The target is the AraC/XylS-type helix-turn-helix domain of the F1 operon positive regulatory protein from Yersinia pestis. Its binding site spans helices and adjoining loops, mixing hydrophobic side chains with polar and charged ones.

Target sequence: NSIIQYIEENLESKFINIDCLVLYSGFSRRYLQISFKEYVGMPIGTYIRVRRASRAAALLRLTRLTIIEISAKLFYDSQQTFTREFKKIFGYTPRQYRMI

The binder is a nanobody (VHH) with this starting sequence: QWQLVESGGGLVQAGGSLRLSCTASGRTISNNLIGWYRQTAGNEREWVAFIFPGGLTLYADSVKGRFTISRDNAKNTVYLQMNSLKPEDTAVYYCARGNVGVVGPRGMDYWGQGTPVTVSS

Computed backbone of the complex, before any changes:
């Protein structure tokens, strides 16, 4: 699925949202949301949020980047936003996750 | 060896409420993404709600404001409180679990057997 591949290839390159996918694919917003949800089994916005947090989890384990650096690399608005979102998804703060 | 078991389904009048439970046996699900899906005859399963290990909850537009998903880790159980039920909510409801780190196409990797819900008009 080219939409999934586009998301995965660009998590560290730019801020990904549905508007990016509209421009990339040429499909309407409504078509993307309906077709992605039908194909993947979850809303496209939720998928993006989860994949961004999952890429952060990998960076926390596989690199020595600081929490600030990871939040910036993945285009979170702030370290505070990153920490809050990450904890909501994984159940640990980024610092906690790195240590376990 | 381990199972997800849904319960709490049944027959209810429109406007009524039901609470579904999804209990895991043999394994702790506190660190898992748990979702509720529903299916009517002849159709694909439709996503209803998610609860993440950290407490983030998300809902399909069709159920927002009427359904609430929650988790009780001590009981290894996830609940779906369904209020203001409509005939359109009639379906078999399934709970499913996924790993947040591997969420992708068909990212739910374990499913319960389902509990039927019928909402009469």
């Amino acid at each position: 699925n080219s939409i999934i591949q586009y998301i995965e290839e660009n998590l560290e390159s730019k801020f990904i949202n549905i508007d990016c996918l509209v421009l990339y694919s040429g499909f309407s917003r409504r078509y993307l949301q309906i077709s992605f949800k039908e194909y993947v089994g979850m809303p496209i916005g939720t998928y993006i949020r989860v994949r961004r947090a999952s890429r952060a989890a990998a960076l926390l384990r596989l690199t020595r980047l600081t929490i600030i650096e990871i939040s910036a690399k993945l285009f979170y608005d702030s370290q505070q936003t990153f920490t809050r979102e990450f904890k909501k998804i994984f159940g640990y703060t980024p610092r906690q996750y790195r240590m376990i | 060896q381990w199972q997800l078991v849904e319960s709490g389904g049944g027959l209810v009048q429109a406007g009524g409420s039901l609470r579904l439970s999804c209990t895991a046996s043999g394994r702790t699900i506190s660190n898992n993404l748990i979702g509720w899906y529903r299916q009517t005859a002849g159709n694909e399963r439709e996503w209803v709600a998610f609860i993440f290990p950290g407490g983030l909850t998300l809902y399909a537009d069709s159920v927002k404001g009427r359904f609430t998903i929650s988790r009780d880790n001590a009981k290894n159980t996830v609940y779906l409180q369904m209020n203001s039920l409509k005939p359109e909510d009639t379906a078999v409801y399934y709970c499913a679990r996924g790993n947040v780190g591997v969420v992708g196409p068909r990212g739910m990797d374990y499913w319960g057997q389902g509990t039927p819900v019928t909402v009469s008009s």

Numbering is sequential along each chain and follows no antibody scheme. Initially, the binder's CDR2 loop lies against target Met42, Thr46, Arg49, Val50, Lys88 and Ile89, while CDR3 reaches target Ile4, Met42, Val50, Ser54, Ile89 and Phe90. None of these binders has been made or assayed; structures and outcomes alike are computed.

## Mutant 1

What does p.Val100Lys in CDR3 do to the starting design?

Result: The mutant ranks far lower and is discarded. Val100 rests against target Ile89 and Phe90, and its backbone hydrogen-bonds to target Ser54. With lysine, the complex cannot be modelled reliably, probably because a long, charged side chain suits this hydrophobic patch poorly.

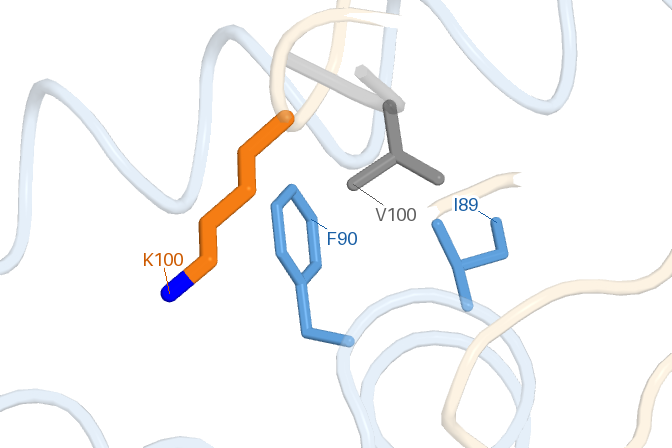
Binder p.Val100Lys is shown with the old side chain gray, the new one orange, and target Ile89 and Phe90 blue. These views use one predicted model apiece and draw its polar contacts as dashes; a bond that most other predictions lack is treated as absent in the text.

## Mutant 2

How does p.Arg106Ser, also in CDR3, fare?

Result: It scores below the starting design, which remains the current lead. Arg106 only grazes target Val40, yet the serine version has no dependable placement. So faint a contact does not explain the loss.

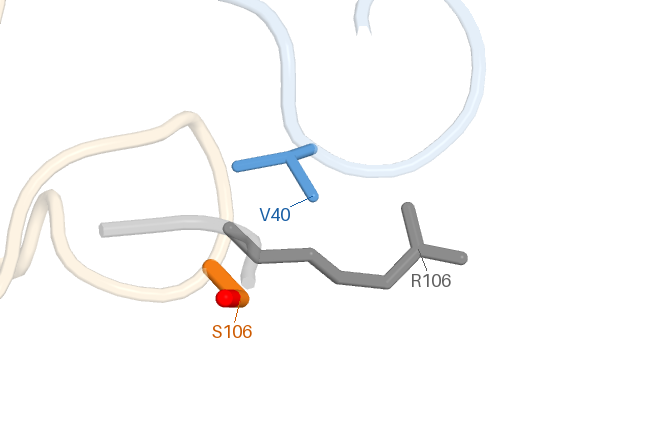
Binder p.Arg106Ser appears beside target Val40.

## Mutant 3

What follows from pairing p.Leu58His in CDR2 with p.Val100Leu in CDR3?

Result: The modelled interface improves, and both substitutions are carried forward. His58 sits against target Thr46, as leucine did. Leu100 keeps the hydrophobic contacts with target Ile89 and Phe90 but lacks the backbone bond to Ser54, while binder Val103 leaves target Met42. These contacts do not account for the gain, and neither substitution can be credited alone.

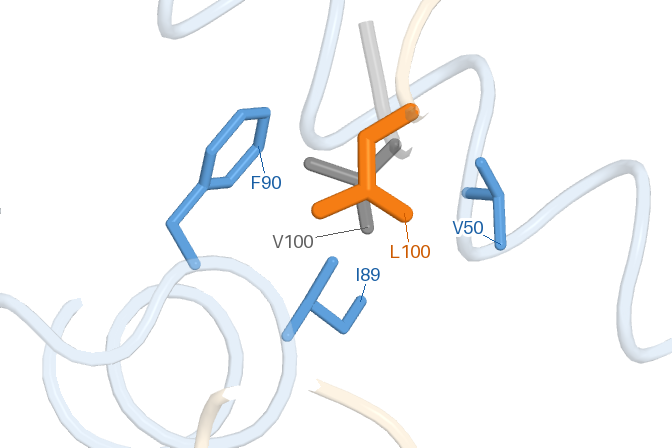
Binder p.Val100Leu is drawn with target Val50, Ile89 and Phe90.

## Mutant 4

Is p.Phe52Trp in CDR2 expected to help or hurt?

Result: It is expected to hurt greatly, so Phe52 stays. That ring nestles among target Thr46, Val50 and Ile89, whereas tryptophan yields no trustworthy arrangement. The larger indole may not fit the space.

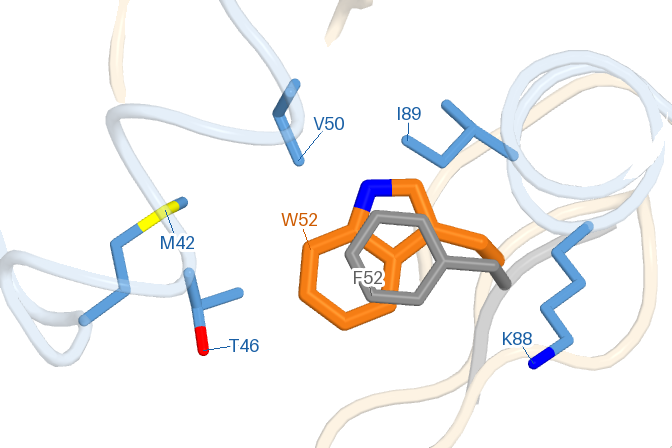
Binder p.Phe52Trp is shown among target Met42, Thr46, Val50, Lys88 and Ile89.

## Mutant 5

Where does p.Leu56Asp in CDR2, combined with p.Gly104Tyr and p.Gly107Val in CDR3, rank?

Result: It ranks about level with the current lead and is not adopted. Asp56 preserves leucine's contact with target Lys88 and adds a salt bridge to target Arg49. Tyr104 brushes target Ile4 and Tyr39 instead of Tyr47. Val107 settles against target Met42 and Tyr47, where glycine only skimmed Val40. The cost of desolvating a charge or replacing flexible glycines may offset these additions.

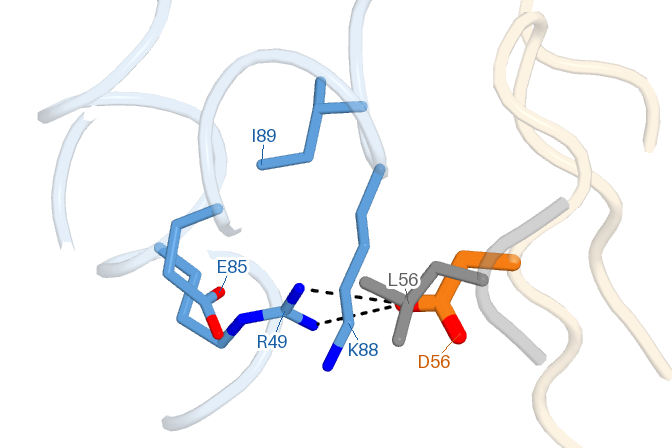
Binder p.Leu56Asp appears with target Arg49, Glu85, Lys88 and Ile89.

## Mutant 6

What happens when CDR3 receives p.Leu100Val, p.Gly101Gln and p.Pro105Arg?

Result: The combination is computed to be unfavorable and is dropped. Val100 retains target Phe90 but loses Ile89. Unlike glycine, Gln101 engages the target, hydrogen-bonding with Arg51 and Ser54. Arg105 replaces proline's glancing contacts with hydrogen bonds to the target backbone at Glu38 and Val40. CDR2 gains backbone bonds too, so added hydrogen bonds evidently do not guarantee a higher rank.

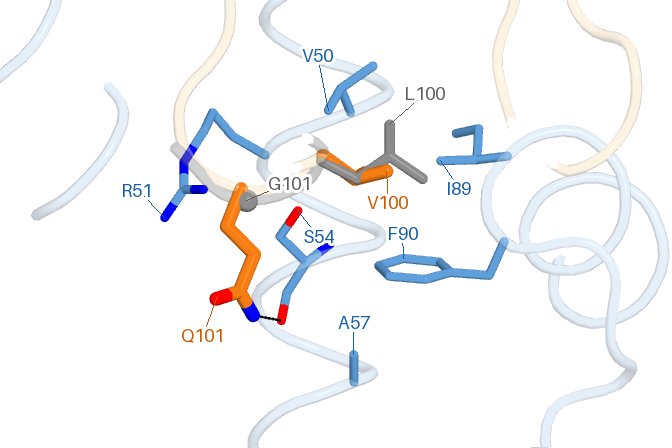
Binder p.Leu100Val and p.Gly101Gln are drawn near target Arg51, Ser54, Ile89 and Phe90.

## Mutant 7

What is the effect of p.Gly104Thr in CDR3?

Result: The ranking is essentially unchanged, and Gly104 is kept. Glycine lightly touches target Tyr47, while threonine finds no lasting partner. Elsewhere, binder Val103 gains target Tyr47 and binder Leu100 loses target Phe90, shifts that may cancel.

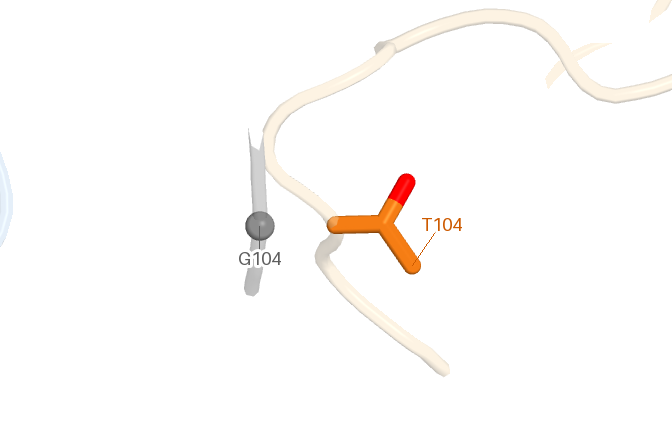
Binder p.Gly104Thr is shown with no target residue near enough to draw.

## Mutant 8

How does the design respond to p.Leu56Ile in CDR2 plus p.Arg106Ser and p.Met108Trp in CDR3?

Result: The modelled interface deteriorates sharply, and none is retained. In the current lead, Leu56 leans on target Lys88, Arg106 skims target Tyr39 and Val40, and Met108 has no stable partner. The mutant cannot be positioned with confidence. Since p.Arg106Ser is unfavorable alone in the starting design, it may contribute here, but the shares of the others are unknown.

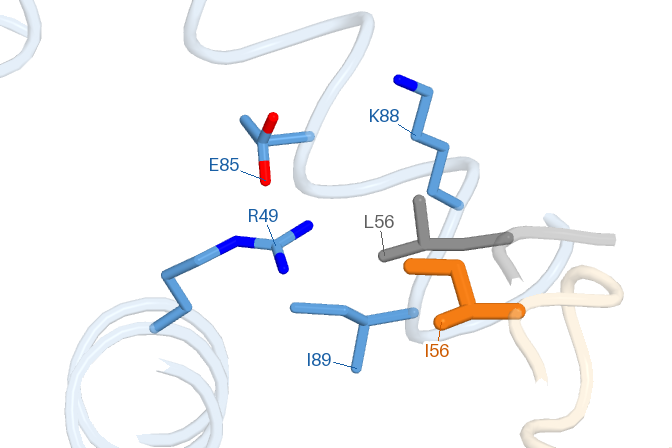
Binder p.Leu56Ile appears with target Arg49, Glu85, Lys88 and Ile89.

## Mutant 9

What comes of p.Pro53Trp in CDR2 together with p.Val103Met and p.Gly107Arg in CDR3?

Result: This mutant scores far below the current lead and is set aside. The original residues make only light contacts: Pro53 with target Ile89 through Gly91, Val103 with a target patch including Tyr47 and Arg51, and Gly107 with target Val40. No reliable complex emerges with the three larger replacements. Crowding or altered loop shape is plausible, though no single substitution can be blamed.

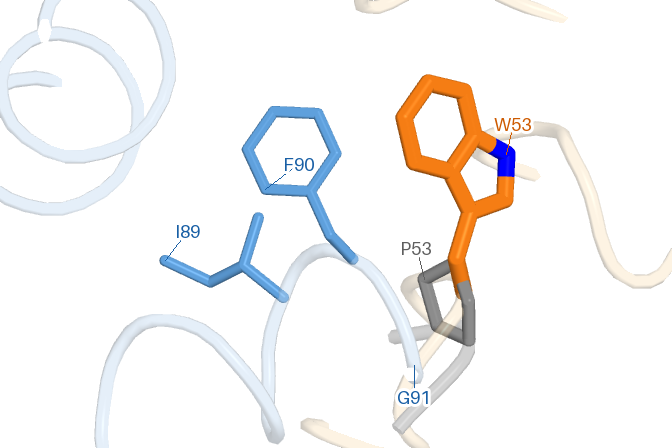
Binder p.Pro53Trp is drawn beside target Ile89, Phe90 and Gly91.

## Mutant 10

How does p.Pro105Arg in CDR3 perform alone?

Result: It ranks lower, leaving the current lead in place. Proline grazes target Ile4 and Val40, whereas arginine hydrogen-bonds to the target backbone at Tyr39 and Val40. Binder Asp61 gains a salt bridge to target Lys37, and binder Val103 meets target Met42 and Val50. However, binder Leu100 loses target Ile89. The contacts give no clear reason for the decline.

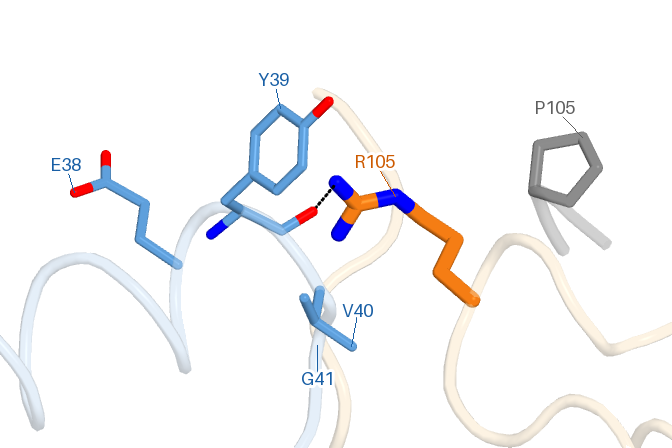
Binder p.Pro105Arg is shown near target Glu38, Tyr39, Val40 and Gly41, with the old binder superimposed on the new pose.

## Mutant 11

What does p.His58Asp in CDR2 do alongside p.Leu100Val and p.Gly101Gln in CDR3?

Result: The trio is computed to be favorable, and this mutant becomes the current lead. Where histidine simply rested on target Thr46, Asp58 hydrogen-bonds to it and contacts target Pro43. A short carboxylate plausibly suits the threonine hydroxyl. Val100 holds target Phe90 but releases Ile89. Gln101 adds a bond from its backbone to target Arg51 and lies against target Ser54 and Phe90. This comparison alone cannot apportion the gain.

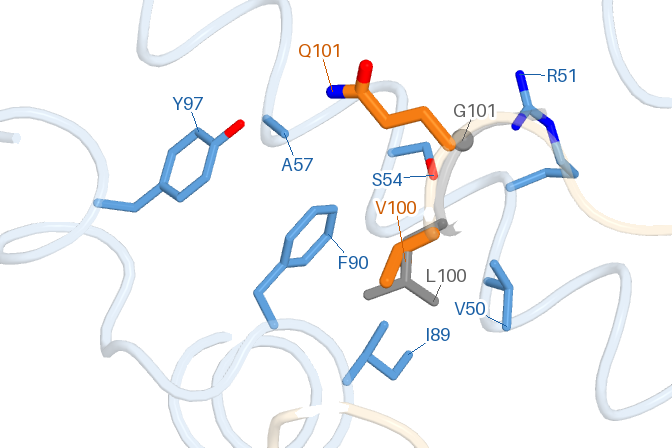
Binder p.Leu100Val and p.Gly101Gln appear near target Arg51, Ser54, Ile89, Phe90 and Tyr97.

## Mutant 12

On this background, what does p.Pro105Arg in CDR3 do?

Result: It is expected to help slightly and is kept. Proline's contacts with target Tyr39 and Val40 give way to hydrogen bonds with the target backbone at Glu38 and Val40, while binder Pro53 loses target Phe90. The same substitution is unfavorable in mutant 10, so its value appears to depend on its surroundings. This design also differs from the lower-ranked mutant 6 only by having Asp58 instead of histidine, which isolates a predicted benefit for aspartate in this setting.

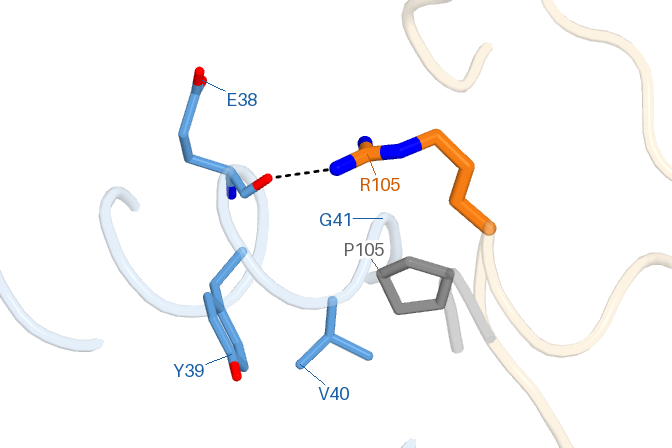
Binder p.Pro105Arg is drawn with target Glu38, Tyr39, Val40 and Gly41.

## Mutant 13

Where does p.Thr57Ser in CDR2 place the design?

Result: The design scores slightly above the current lead and replaces it. Neither residue touches the target consistently. Binder Phe50 takes over target Thr46 from binder Phe52, binder Leu56 leaves target Arg49, and binder Arg105 loses its bond to target Glu38. Any benefit is probably indirect, perhaps from a small adjustment of CDR2.

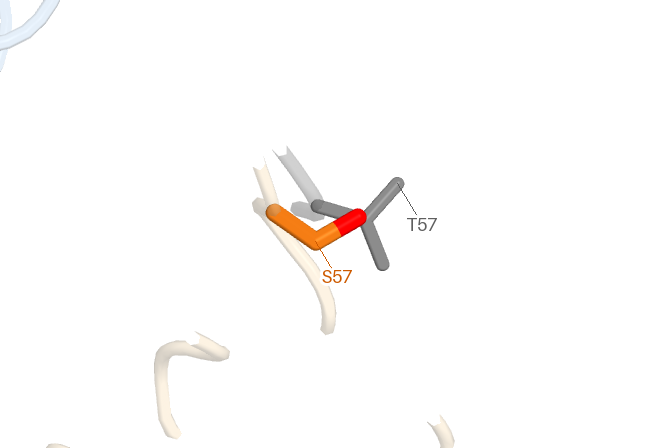
Binder p.Thr57Ser is shown with no target residue within drawing range.

## Mutant 14

How does p.Val102Gly in CDR3 compare?

Result: It ranks higher and is carried forward. Valine has no persistent target contact, and glycine only brushes target Arg51, but the backbone of neighboring binder Val103 now hydrogen-bonds to that arginine. Glycine's flexibility may let the loop turn toward it.

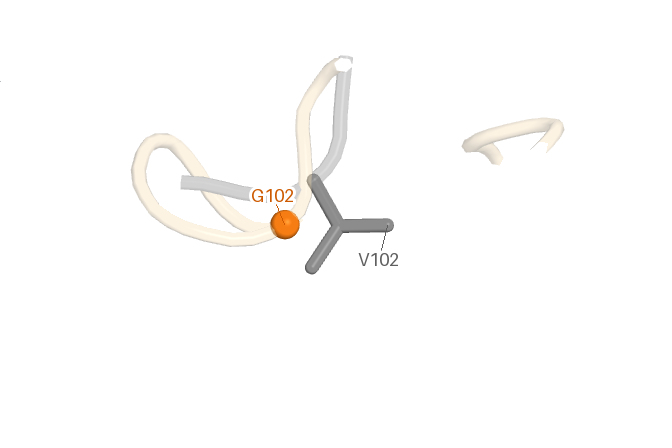
Binder p.Val102Gly appears without target residues, as none is close enough to draw.

## The resulting design

Mutant 14 is the best design overall, ranking far above the start with a confidently predicted interface. It carries p.Thr57Ser, p.Leu58Asp, p.Gly101Gln, p.Val102Gly and p.Pro105Arg, with position 100 back at valine.

Final sequence: QWQLVESGGGLVQAGGSLRLSCTASGRTISNNLIGWYRQTAGNEREWVAFIFPGGLSDYADSVKGRFTISRDNAKNTVYLQMNSLKPEDTAVYYCARGNVQGVGRRGMDYWGQGTPVTVSS

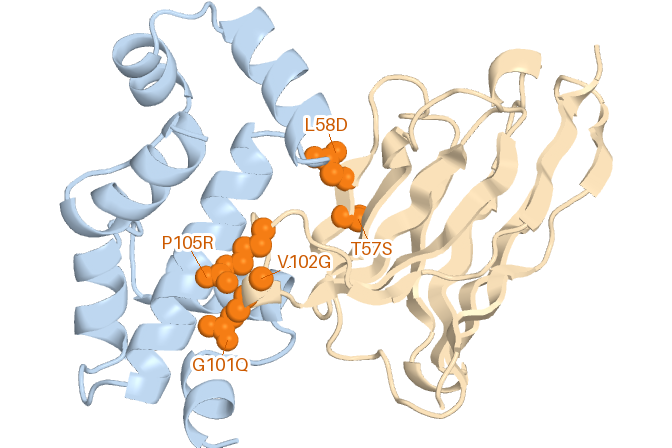
The whole final complex shows the target in pale blue, the binder in pale orange, and side chains that differ from the start as orange spheres.

## What this target wants

The predictions favor a hydrophobic core. Binder Trp47, Phe50 and Phe52 supply aromatic rings over a target surface including Met42, Pro43, Val50 and Ile89. Binder Pro53 and Val100 cover target Phe90, and binder Val103 meets target Met42, Tyr47 and Val50. Position 100 accommodates aliphatic valine or leucine.

Around that core, they favor well-placed polar groups: binder Asp58 at target Thr46, binder Asp61 at target Lys37, and the backbone of binder Gly54 through Leu56 at target Lys88. The backbones of binder Gln101 and Val103 engage target Arg51, with glycine preferred between them. Binder Ser57 and Arg105 offer only slight predicted gains, the latter depending on background.

The predictions argue against lysine at binder position 100, tryptophan at 52, serine at 106, and enlarging 53, 103 and 107 together. They also caution against judging a substitution only by the hydrogen bonds or salt bridges it adds.